Side-chain replacements in a minibinder against a tetratricopeptide repeat protein

The starting design was a helical minibinder of 81 residues that lay across a mostly helical surface of its target, a tetratricopeptide repeat protein from Alphaproteobacteria. All structures and outcomes described here were computed with a structural model and, though plausible, have not been verified by experiment.

Target sequence: MIKHKSEPIISHNSWDALMVLAFFLIDAQRVEKALSILKGMHHINDQDEQVHKLLAYGHFQNGDAAQCLSHIDQFYKLIDDKQAIDGLEILRARALALQGDLQKAQDILERINKG

Starting binder sequence: MSEDEKLFYAFASDKTKKVYEALRDLIREKLAKGEEITREEALSILRKAVPEFSEEELELLADAIVEMFEMGRLRRYFERQ

Here is the predicted structure of the unmutated complex.
């Protein structure tokens, strides 16, 4: 009877529950707690595109534009359909504005508004 | 759809959206009455909305929901709806 290291560390349902909890915590301005949860999830599985979205969201709320932008880029690398998603591009624009790159931010927002 | 709505729908998982939708009527009722959400009220809704979550997970979520409502974050979200 040996340890089962190959088995999942966390069930699919528990993964989903942590995702929901992290979202609520970001909205509650408990951003550091949410990031702690998300970083743990990322350590377990670094290929989950939804975790990258929440890491981007949480890092932006924490004022870390560079990490926000990095996780948005990782999200797009992980999905099959590379089409821009309006909500993610809005966050990208906001992170670029936080870095002082107002022209790139404005270009993104104009592109979204034109459809 | 506003920028804030586009952000919510882009970043909320399907289960997160389900939980927010399940809370909507309770939030509106409590705002109208000027009351707080109790932990047991939140748990009752969560058990119906996400019965696949463990009781321990539901309790953590219920605590977060009660705190968010007390701090006004859920109220402001649903007031914008």
């Amino acid at each position: 009877m040996i340890k089962h290291k190959s088995e999942p560390i966390i069930s699919h349902n528990s993964w989903d529950a942590l995702m929901v909890l992290a979202f609520f915590l970001i909205d509650a301005q408990r951003v550091e707690k949410a990031l702690s949860i998300l970083k743990g999830m990322h350590h377990i599985n670094d290929q989950d595109e939804q975790v990258h979205k929440l890491l981007a969201y949480g890092h932006f709320q924490n004022g870390d534009a560079a990490q926000c932008l990095s996780h948005i880029d990782q999200f797009y690398k992980l999905i099959d359909d590379k089409q821009a998603i309006d909500g993610l591009e809005i966050l990208r624009a906001r992170a670029l504005a936080l870095q002082g790159d107002l022209q790139k931010a404005q270009d993104i927002l104009e592109r979204i508004n034109k459809g | 759809m506003s920028e804030d709505e586009k952000l919510f729908y882009a970043f909320a998982s399907d289960k997160t959206k389900k939980v927010y939708e399940a809370l909507r009527d309770l939030i509106r009722e409590k705002l109208a009455k000027g009351e707080e959400i109790t932990r047991e009220e939140a748990l009752s809704i969560l058990r119906k909305a996400v019965p696949e979550f463990s009781e321990e997970e539901l309790e953590l979520l219920a605590d977060a929901i009660v705190e968010m409502f007390e701090m006004g974050r859920l109220r402001r979200y649903f007031e914008r709806q």

On the binder's first helix, Leu7 and Phe11 covered a largely nonpolar patch that included target Tyr57, Ile90 and Leu91, while binder Glu3 formed a salt bridge with target Arg94. The second helix rested on target Phe23 and Phe24. The fourth helix and the loop before it followed the target from Asn13 to Arg30. Each step below was made on the best design so far, called the working design, and compared with it. All replacements were in the binder.

The first step was Leu7Ile/Met71Val. Binder Leu7 lay against target Gly87, Ile90 and Leu91, and Met71, on the fourth helix, only grazed target Ala28. Predicted affinity increased, and both replacements were carried forward. Ile7 gave up target Leu91 but reached Tyr57 and Arg94, Val71 met target Gln29, and binder Glu67 gained contact with target Ala28. The beta-branched side chains may have fitted these surfaces better, although their contributions could not be separated.

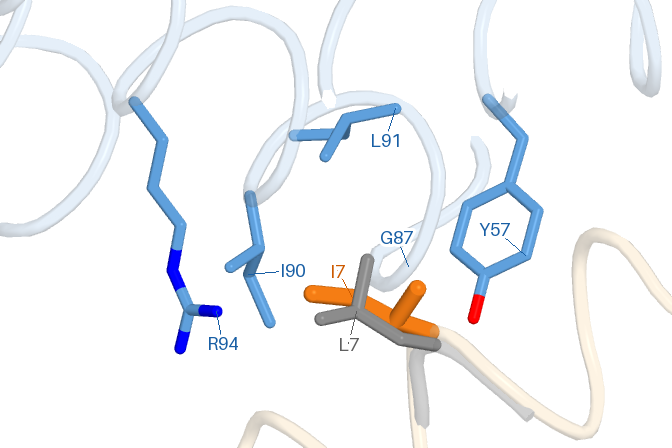
Leu7Ile, with the old side chain in gray, the new one in orange, and target Tyr57, Gly87, Ile90, Leu91 and Arg94 in blue. In every panel, a dashed line is a polar contact in that particular model; a bond that most other predictions lack is treated as absent in the text.

Phe11Leu/Leu61Phe came next. Binder Phe11 touched target Lys53, Tyr57, Leu88 and Leu91, and Leu61, on the fourth helix, touched target Val20 and Leu21. The result was a large predicted loss. Leu11 reached target Phe23 but left Leu88 and Leu91, while Phe61 added target Phe24. Binder Ile7 and Glu67 also lost contacts, suggesting that the altered bulk disturbed packing beyond the replaced sites.

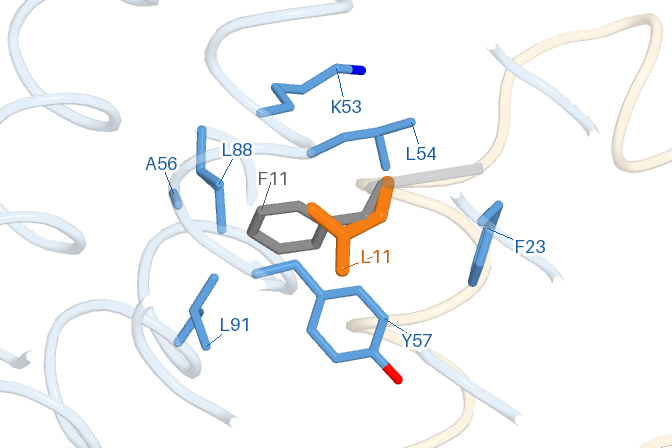
Phe11Leu among target Phe23, Lys53, Tyr57, Leu88 and Leu91.

Phe53Ile/Leu61Ala changed two binder residues that shared target Val20. Phe53, in the loop, also touched target Asp16 and Ala17, and Leu61 touched target Leu21. Predicted affinity fell sharply. The binder could no longer be placed reliably on the target, so new contacts could not be assigned. Shrinking both side chains may have removed too much hydrophobic support from one patch.

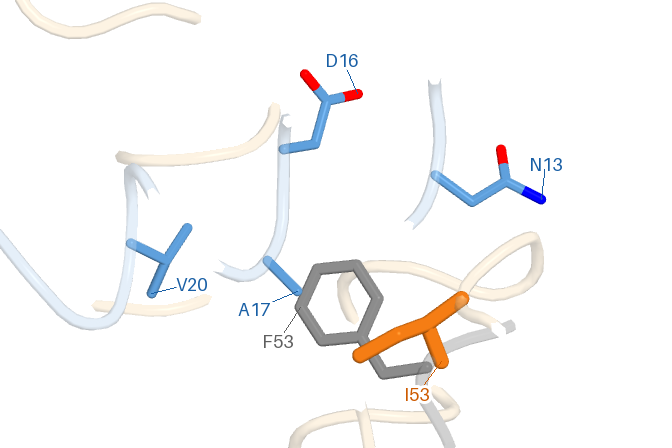
Phe53Ile with target Asn13, Asp16, Ala17 and Val20.

Before Ala10Ser/Ile65Met, binder Ala10 sat against target Gly87 and made a backbone hydrogen bond to Lys53, while binder Ile65 lay on target Phe24. This step brought a large predicted loss. Ser10 added a hydrogen bond to the Gly87 backbone, but Met65 found no stable contact. The new bond possibly failed to offset the lost packing on Phe24.

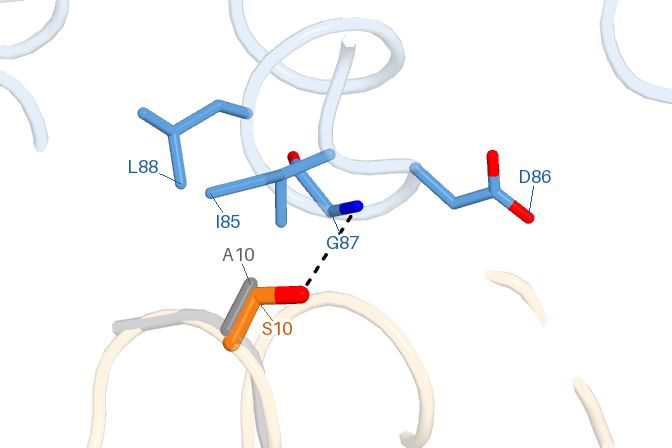
Ala10Ser beside target Ile85, Asp86, Gly87 and Leu88.

The fifth step was Lys6Trp/Thr16Ile. Binder Lys6 formed a salt bridge with target Asp86 and touched Ile90, and Thr16, on the second helix, touched target Phe23. Predicted affinity decreased greatly. Trp6 lay against target Gly87, Ile90 and Arg94, and Ile16 added target Val20. The Asp86 bridge disappeared, as did one between binder Asp4 and target Arg94, so the bulky indole may have disrupted this charged region.

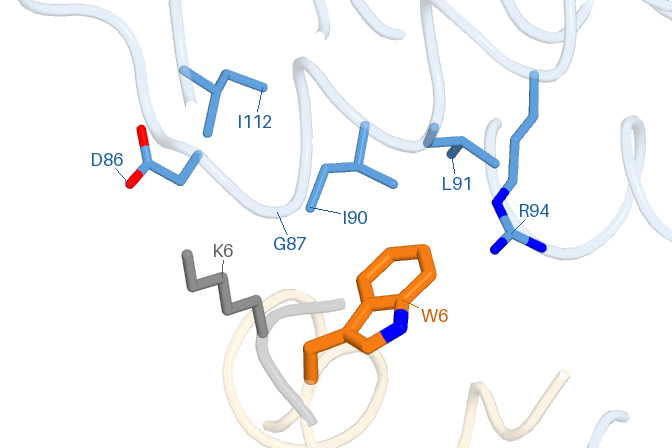
Lys6Trp near target Asp86, Gly87, Ile90 and Arg94.

Phe11Gly/Tyr20Phe altered two aromatic binder residues. Phe11 occupied the patch around target Tyr57, while Tyr20 rested on target Phe23 and Phe24 and hydrogen-bonded to Asp27. A large predicted loss followed. Gly11 made only a backbone hydrogen bond to target Gln50, Phe20 kept its packing without the Asp27 bond, and the binder shifted. Removing the side chain at position 11 probably left a gap, and glycine also tends to destabilize helices.

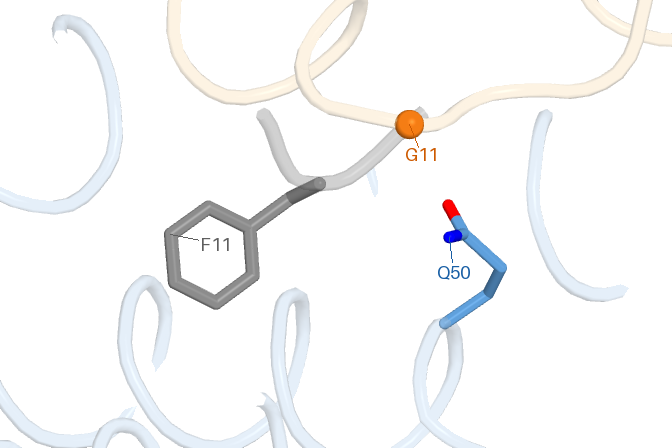
Phe11Gly near target Gln50, with the old binder laid onto the new pose.

Phe11Val/Glu67Ala replaced the same phenylalanine along with binder Glu67, which touched target Ala28 and formed a salt bridge with Arg30. Predicted affinity rose, and both replacements joined Ile7 and Val71 in the working design. Val11 touched target Phe23 and Tyr57 and made a backbone hydrogen bond to Gln50, while Ala67 scarcely reached the target. Neither the ring nor the salt bridge appeared essential, but the contacts did not explain the gain.

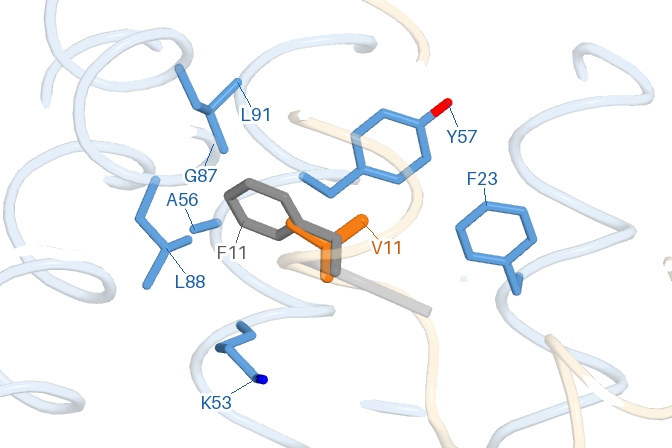
Phe11Val among target Phe23, Lys53, Tyr57, Leu88 and Leu91.

Next came Phe53Leu/Ile65Leu. Binder Phe53 covered target Asp16, Ala17 and Val20, and binder Ile65 met target Phe24. Predicted affinity fell. Leu65 still reached Phe24, but Leu53 settled on target Ala17 and Leu18. Binder Lys15 lost its salt bridge to target Asp16, and binder Glu57 its hydrogen bond to target Ser14. The phenyl ring may have helped keep this region aligned.

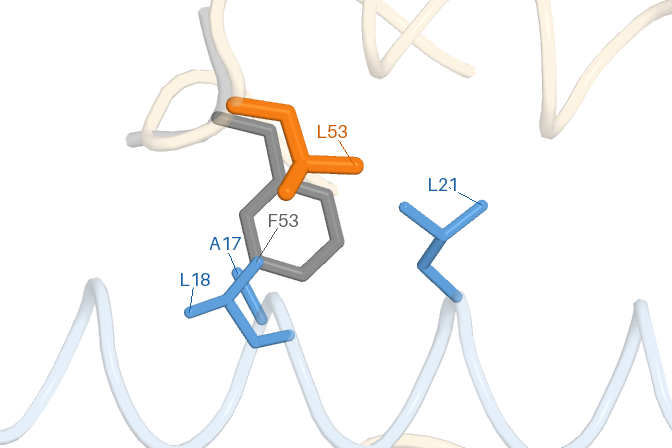
Phe53Leu with target Ala17, Leu18 and Leu21, the old binder overlaid on the new pose.

Ala12Ser/Leu61Ile involved a loop alanine that touched target Phe23 and the leucine over target Val20 and Leu21. Predicted affinity was essentially unchanged, and the pair was not kept. Ile61 preserved both contacts, whereas Ser12 only brushed the target and binder Tyr20 lost its contacts. Isoleucine, similar in size and equally nonpolar, seemed an adequate substitute at position 61.

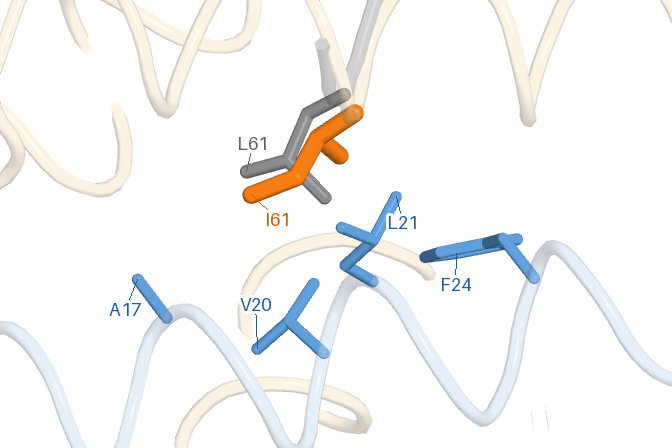
Leu61Ile facing target Ala17, Val20, Leu21 and Phe24.

The tenth step was Val11Gln/Leu23Met. Binder Val11 touched target Phe23 and Tyr57, with a backbone bond to Gln50, and Leu23, on the second helix, touched target Phe24. Predicted affinity fell steeply. Gln11 added target Lys53 but lost the backbone bond, and Met23 made no lasting contact. A polar amide in a largely nonpolar site, reduced packing on Phe24, or both could have been responsible.

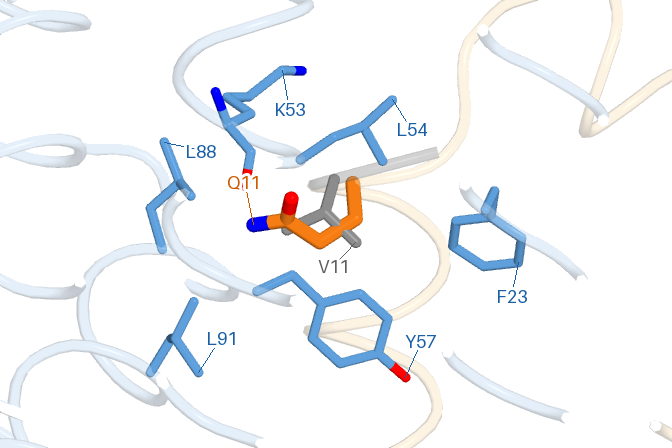
Val11Gln among target Phe23, Lys53, Leu54 and Tyr57.

Phe8Arg/Leu61Ile changed a first-helix residue lying on target Phe23, together with the leucine over target Val20 and Leu21. Predicted affinity held about level, leaving the working design as it was. Arg8 kept the Phe23 contact and formed a salt bridge with target Asp27, and Ile61 added target Ala17. Binder Tyr20 lost its hydrogen bond to Asp27, so one polar interaction may simply have replaced another.

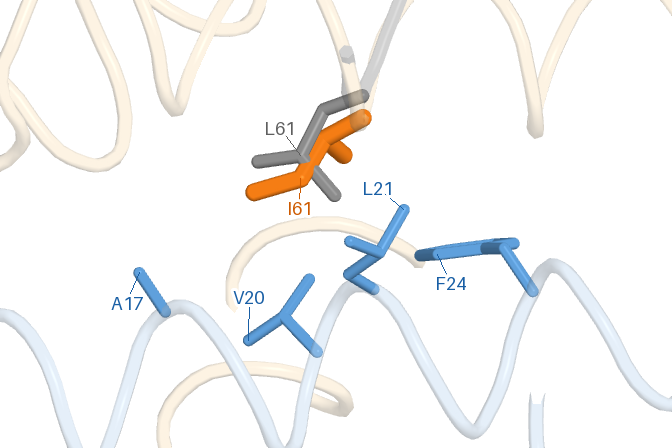
Leu61Ile beside target Ala17, Val20, Leu21 and Phe24.

In Tyr20Arg/Arg80Asn, the tyrosine had engaged target Phe23, Phe24 and Asp27, whereas Arg80, near the binder's end, had no regular partner on the target. There was no appreciable predicted gain or loss, and neither replacement was retained. Neither new residue held a target contact, although binder Thr16 now reached target Phe24. Tyr20 apparently contributed less than its contacts suggested.

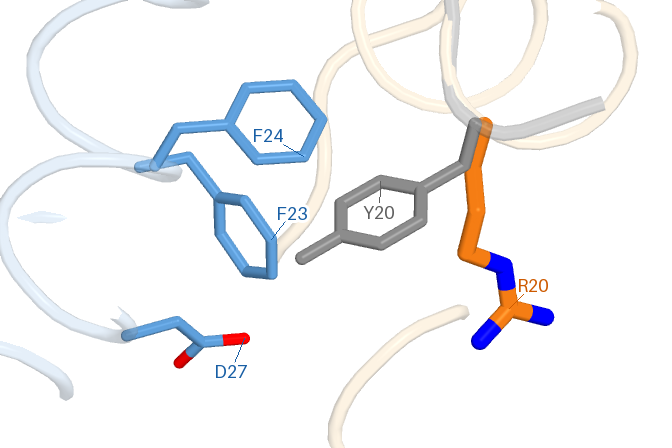
Tyr20Arg with target Phe23, Phe24 and Asp27.

Lys6Met/Met68Ile followed. Binder Lys6 at this stage touched target Ile90, and Met68, on the fourth helix, spanned target Phe24, Asp27 and Ala28. Predicted affinity decreased. Met6 touched target Asp86 and Ile90, Ile68 no longer reached Asp27, and binder Ala64 parted from target Phe24 and Leu25. The shorter, branched residue at 68 may have loosened the helix's fit, although losing the charge at 6 could also have mattered.

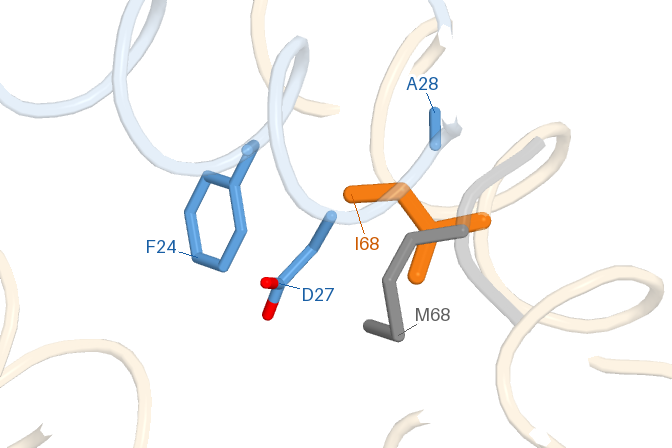
Met68Ile near target Phe24, Asp27 and Ala28.

Glu3Thr/Val71Ala altered the first and fourth helices. Binder Glu3 touched target Ile90 and paired with Arg94, while binder Val71 rested on target Ala28 and Gln29. The outcome was a predicted loss. Thr3 kept Ile90 but offered Arg94 a hydrogen bond in place of a salt bridge, and Ala71 reached only Ala28. Either the missing charge or the smaller contact surface could account for this.

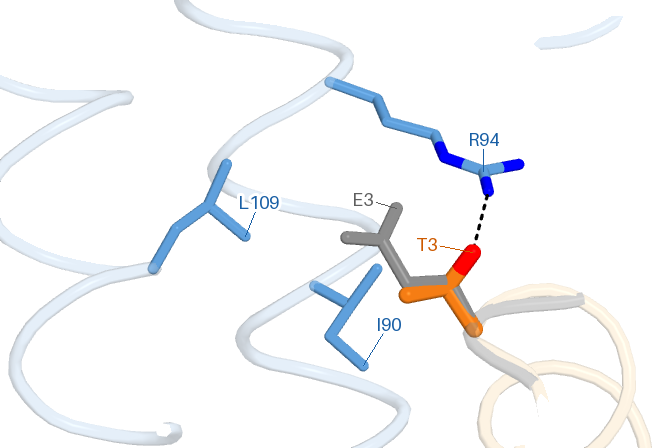
Glu3Thr with target Ile90, Arg94 and Leu109.

Phe8Arg/Tyr20Arg replaced two binder rings that shared target Phe23, with Tyr20 also contacting target Phe24 and Asp27. Predicted affinity barely moved, and the working design stood. Both arginines lay against Phe23, Arg20 also touched Phe24, and Arg8 paired with Asp27, while contacts with target Gln50 were lost. The nonpolar stems of the arginines probably stood in for some of the ring packing.

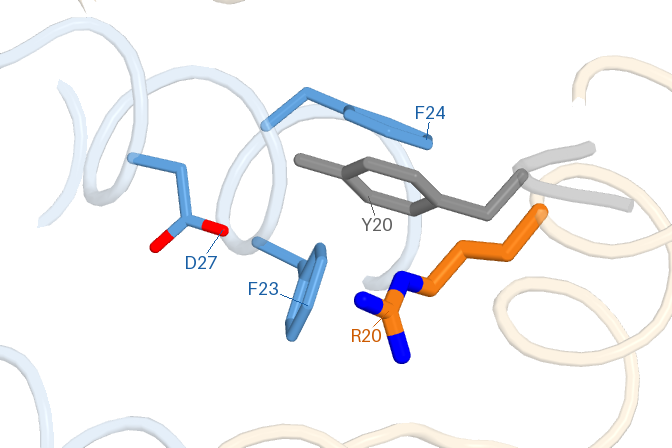
Tyr20Arg beside target Phe23, Phe24 and Asp27.

Glu57Gln/Leu61Ile lay within the fourth helix. Binder Glu57 touched target Ser14 and Ala17, hydrogen-bonding to the serine, and Leu61 covered target Val20 and Leu21. Predicted affinity stayed much the same, and the pair was set aside. Gln57 preserved the hydrogen bond and Ile61 the packing, which suggested that position 57 did not require a charge.

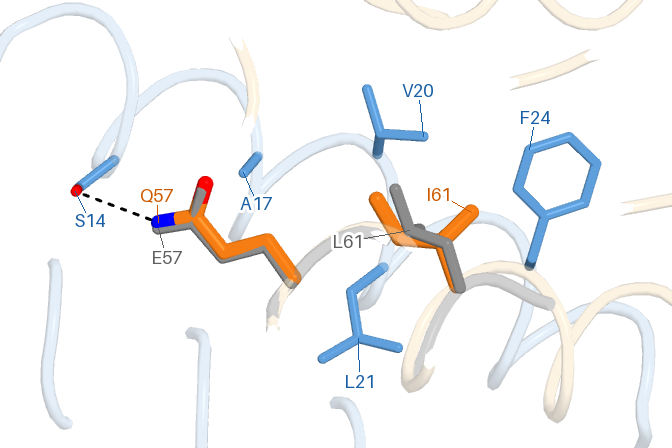
Glu57Gln/Leu61Ile with target Ser14, Ala17, Val20, Leu21 and Phe24.

Leu23Pro/Leu61Phe replaced two binder leucines, the first on target Phe24 and the second on target Val20 and Leu21. Predicted affinity decreased. Pro23 had no persistent contact, and Phe61 left Leu21 while adding target Ala17 and Phe24. Binder Phe53 lost target Val20, and binder Glu57 lost its bond to target Ser14. Proline may have strained the second helix, and the larger ring may have displaced its neighbors.

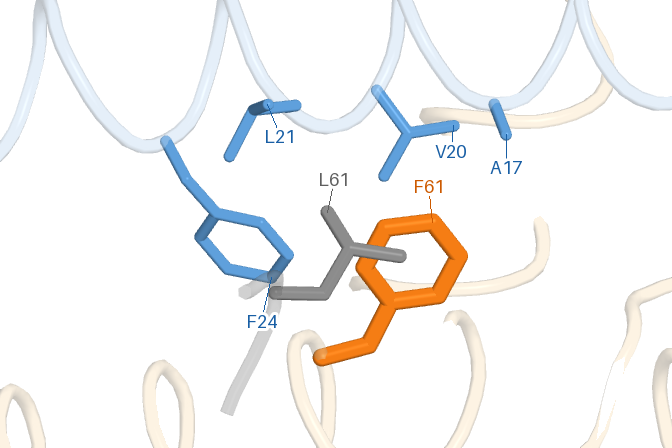
Leu61Phe facing target Ala17, Val20, Leu21 and Phe24.

The best design overall came from the seventh step and carried Leu7Ile/Phe11Val/Glu67Ala/Met71Val. It showed a large predicted gain over the starting design, and its interface was modelled with confidence.

Final binder sequence: MSEDEKIFYAVASDKTKKVYEALRDLIREKLAKGEEITREEALSILRKAVPEFSEEELELLADAIVAMFEVGRLRRYFERQ

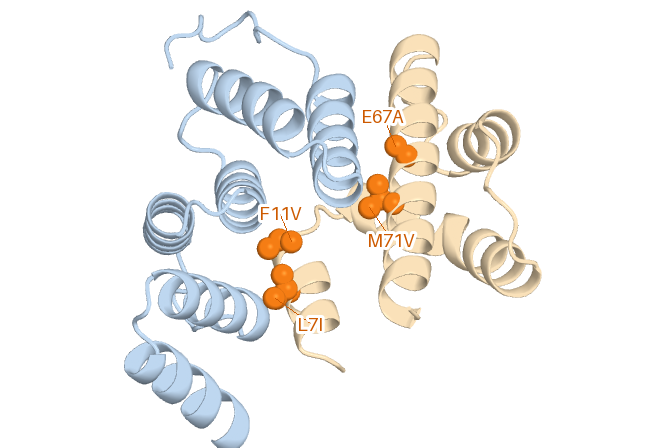
The final complex, with the target in pale blue, the binder in pale orange and the side chains that differ from the start as orange spheres.

Because replacements came in pairs, preferences at single positions remain inferences. On the binder's first helix, the predictions favored compact, beta-branched nonpolar residues: Ile7 against target Tyr57 and Ile90, and Val11 against target Phe23 and Tyr57. Nearby, they favored keeping binder Lys6, and Glu3 opposite target Arg94. Around target Val20, they favored phenylalanine at binder position 53 and leucine or isoleucine at 61. Target Phe24 was best served by binder Leu23, Ile65 and Met68, and target Ala28 and Gln29 by valine at binder position 71.

The predictions tolerated arginine at binder positions 8 and 20, glutamine at 57 and alanine at 67, so several polar contacts looked dispensable or interchangeable. They argued against pairs containing glycine, glutamine or leucine at 11, smaller aliphatic residues at 53, alanine or phenylalanine at 61, tryptophan or methionine at 6, methionine at 23 or 65, or proline at 23. Overall, they favored nonpolar side chains of closely matched size and shape over added bulk or extra hydrogen bonds.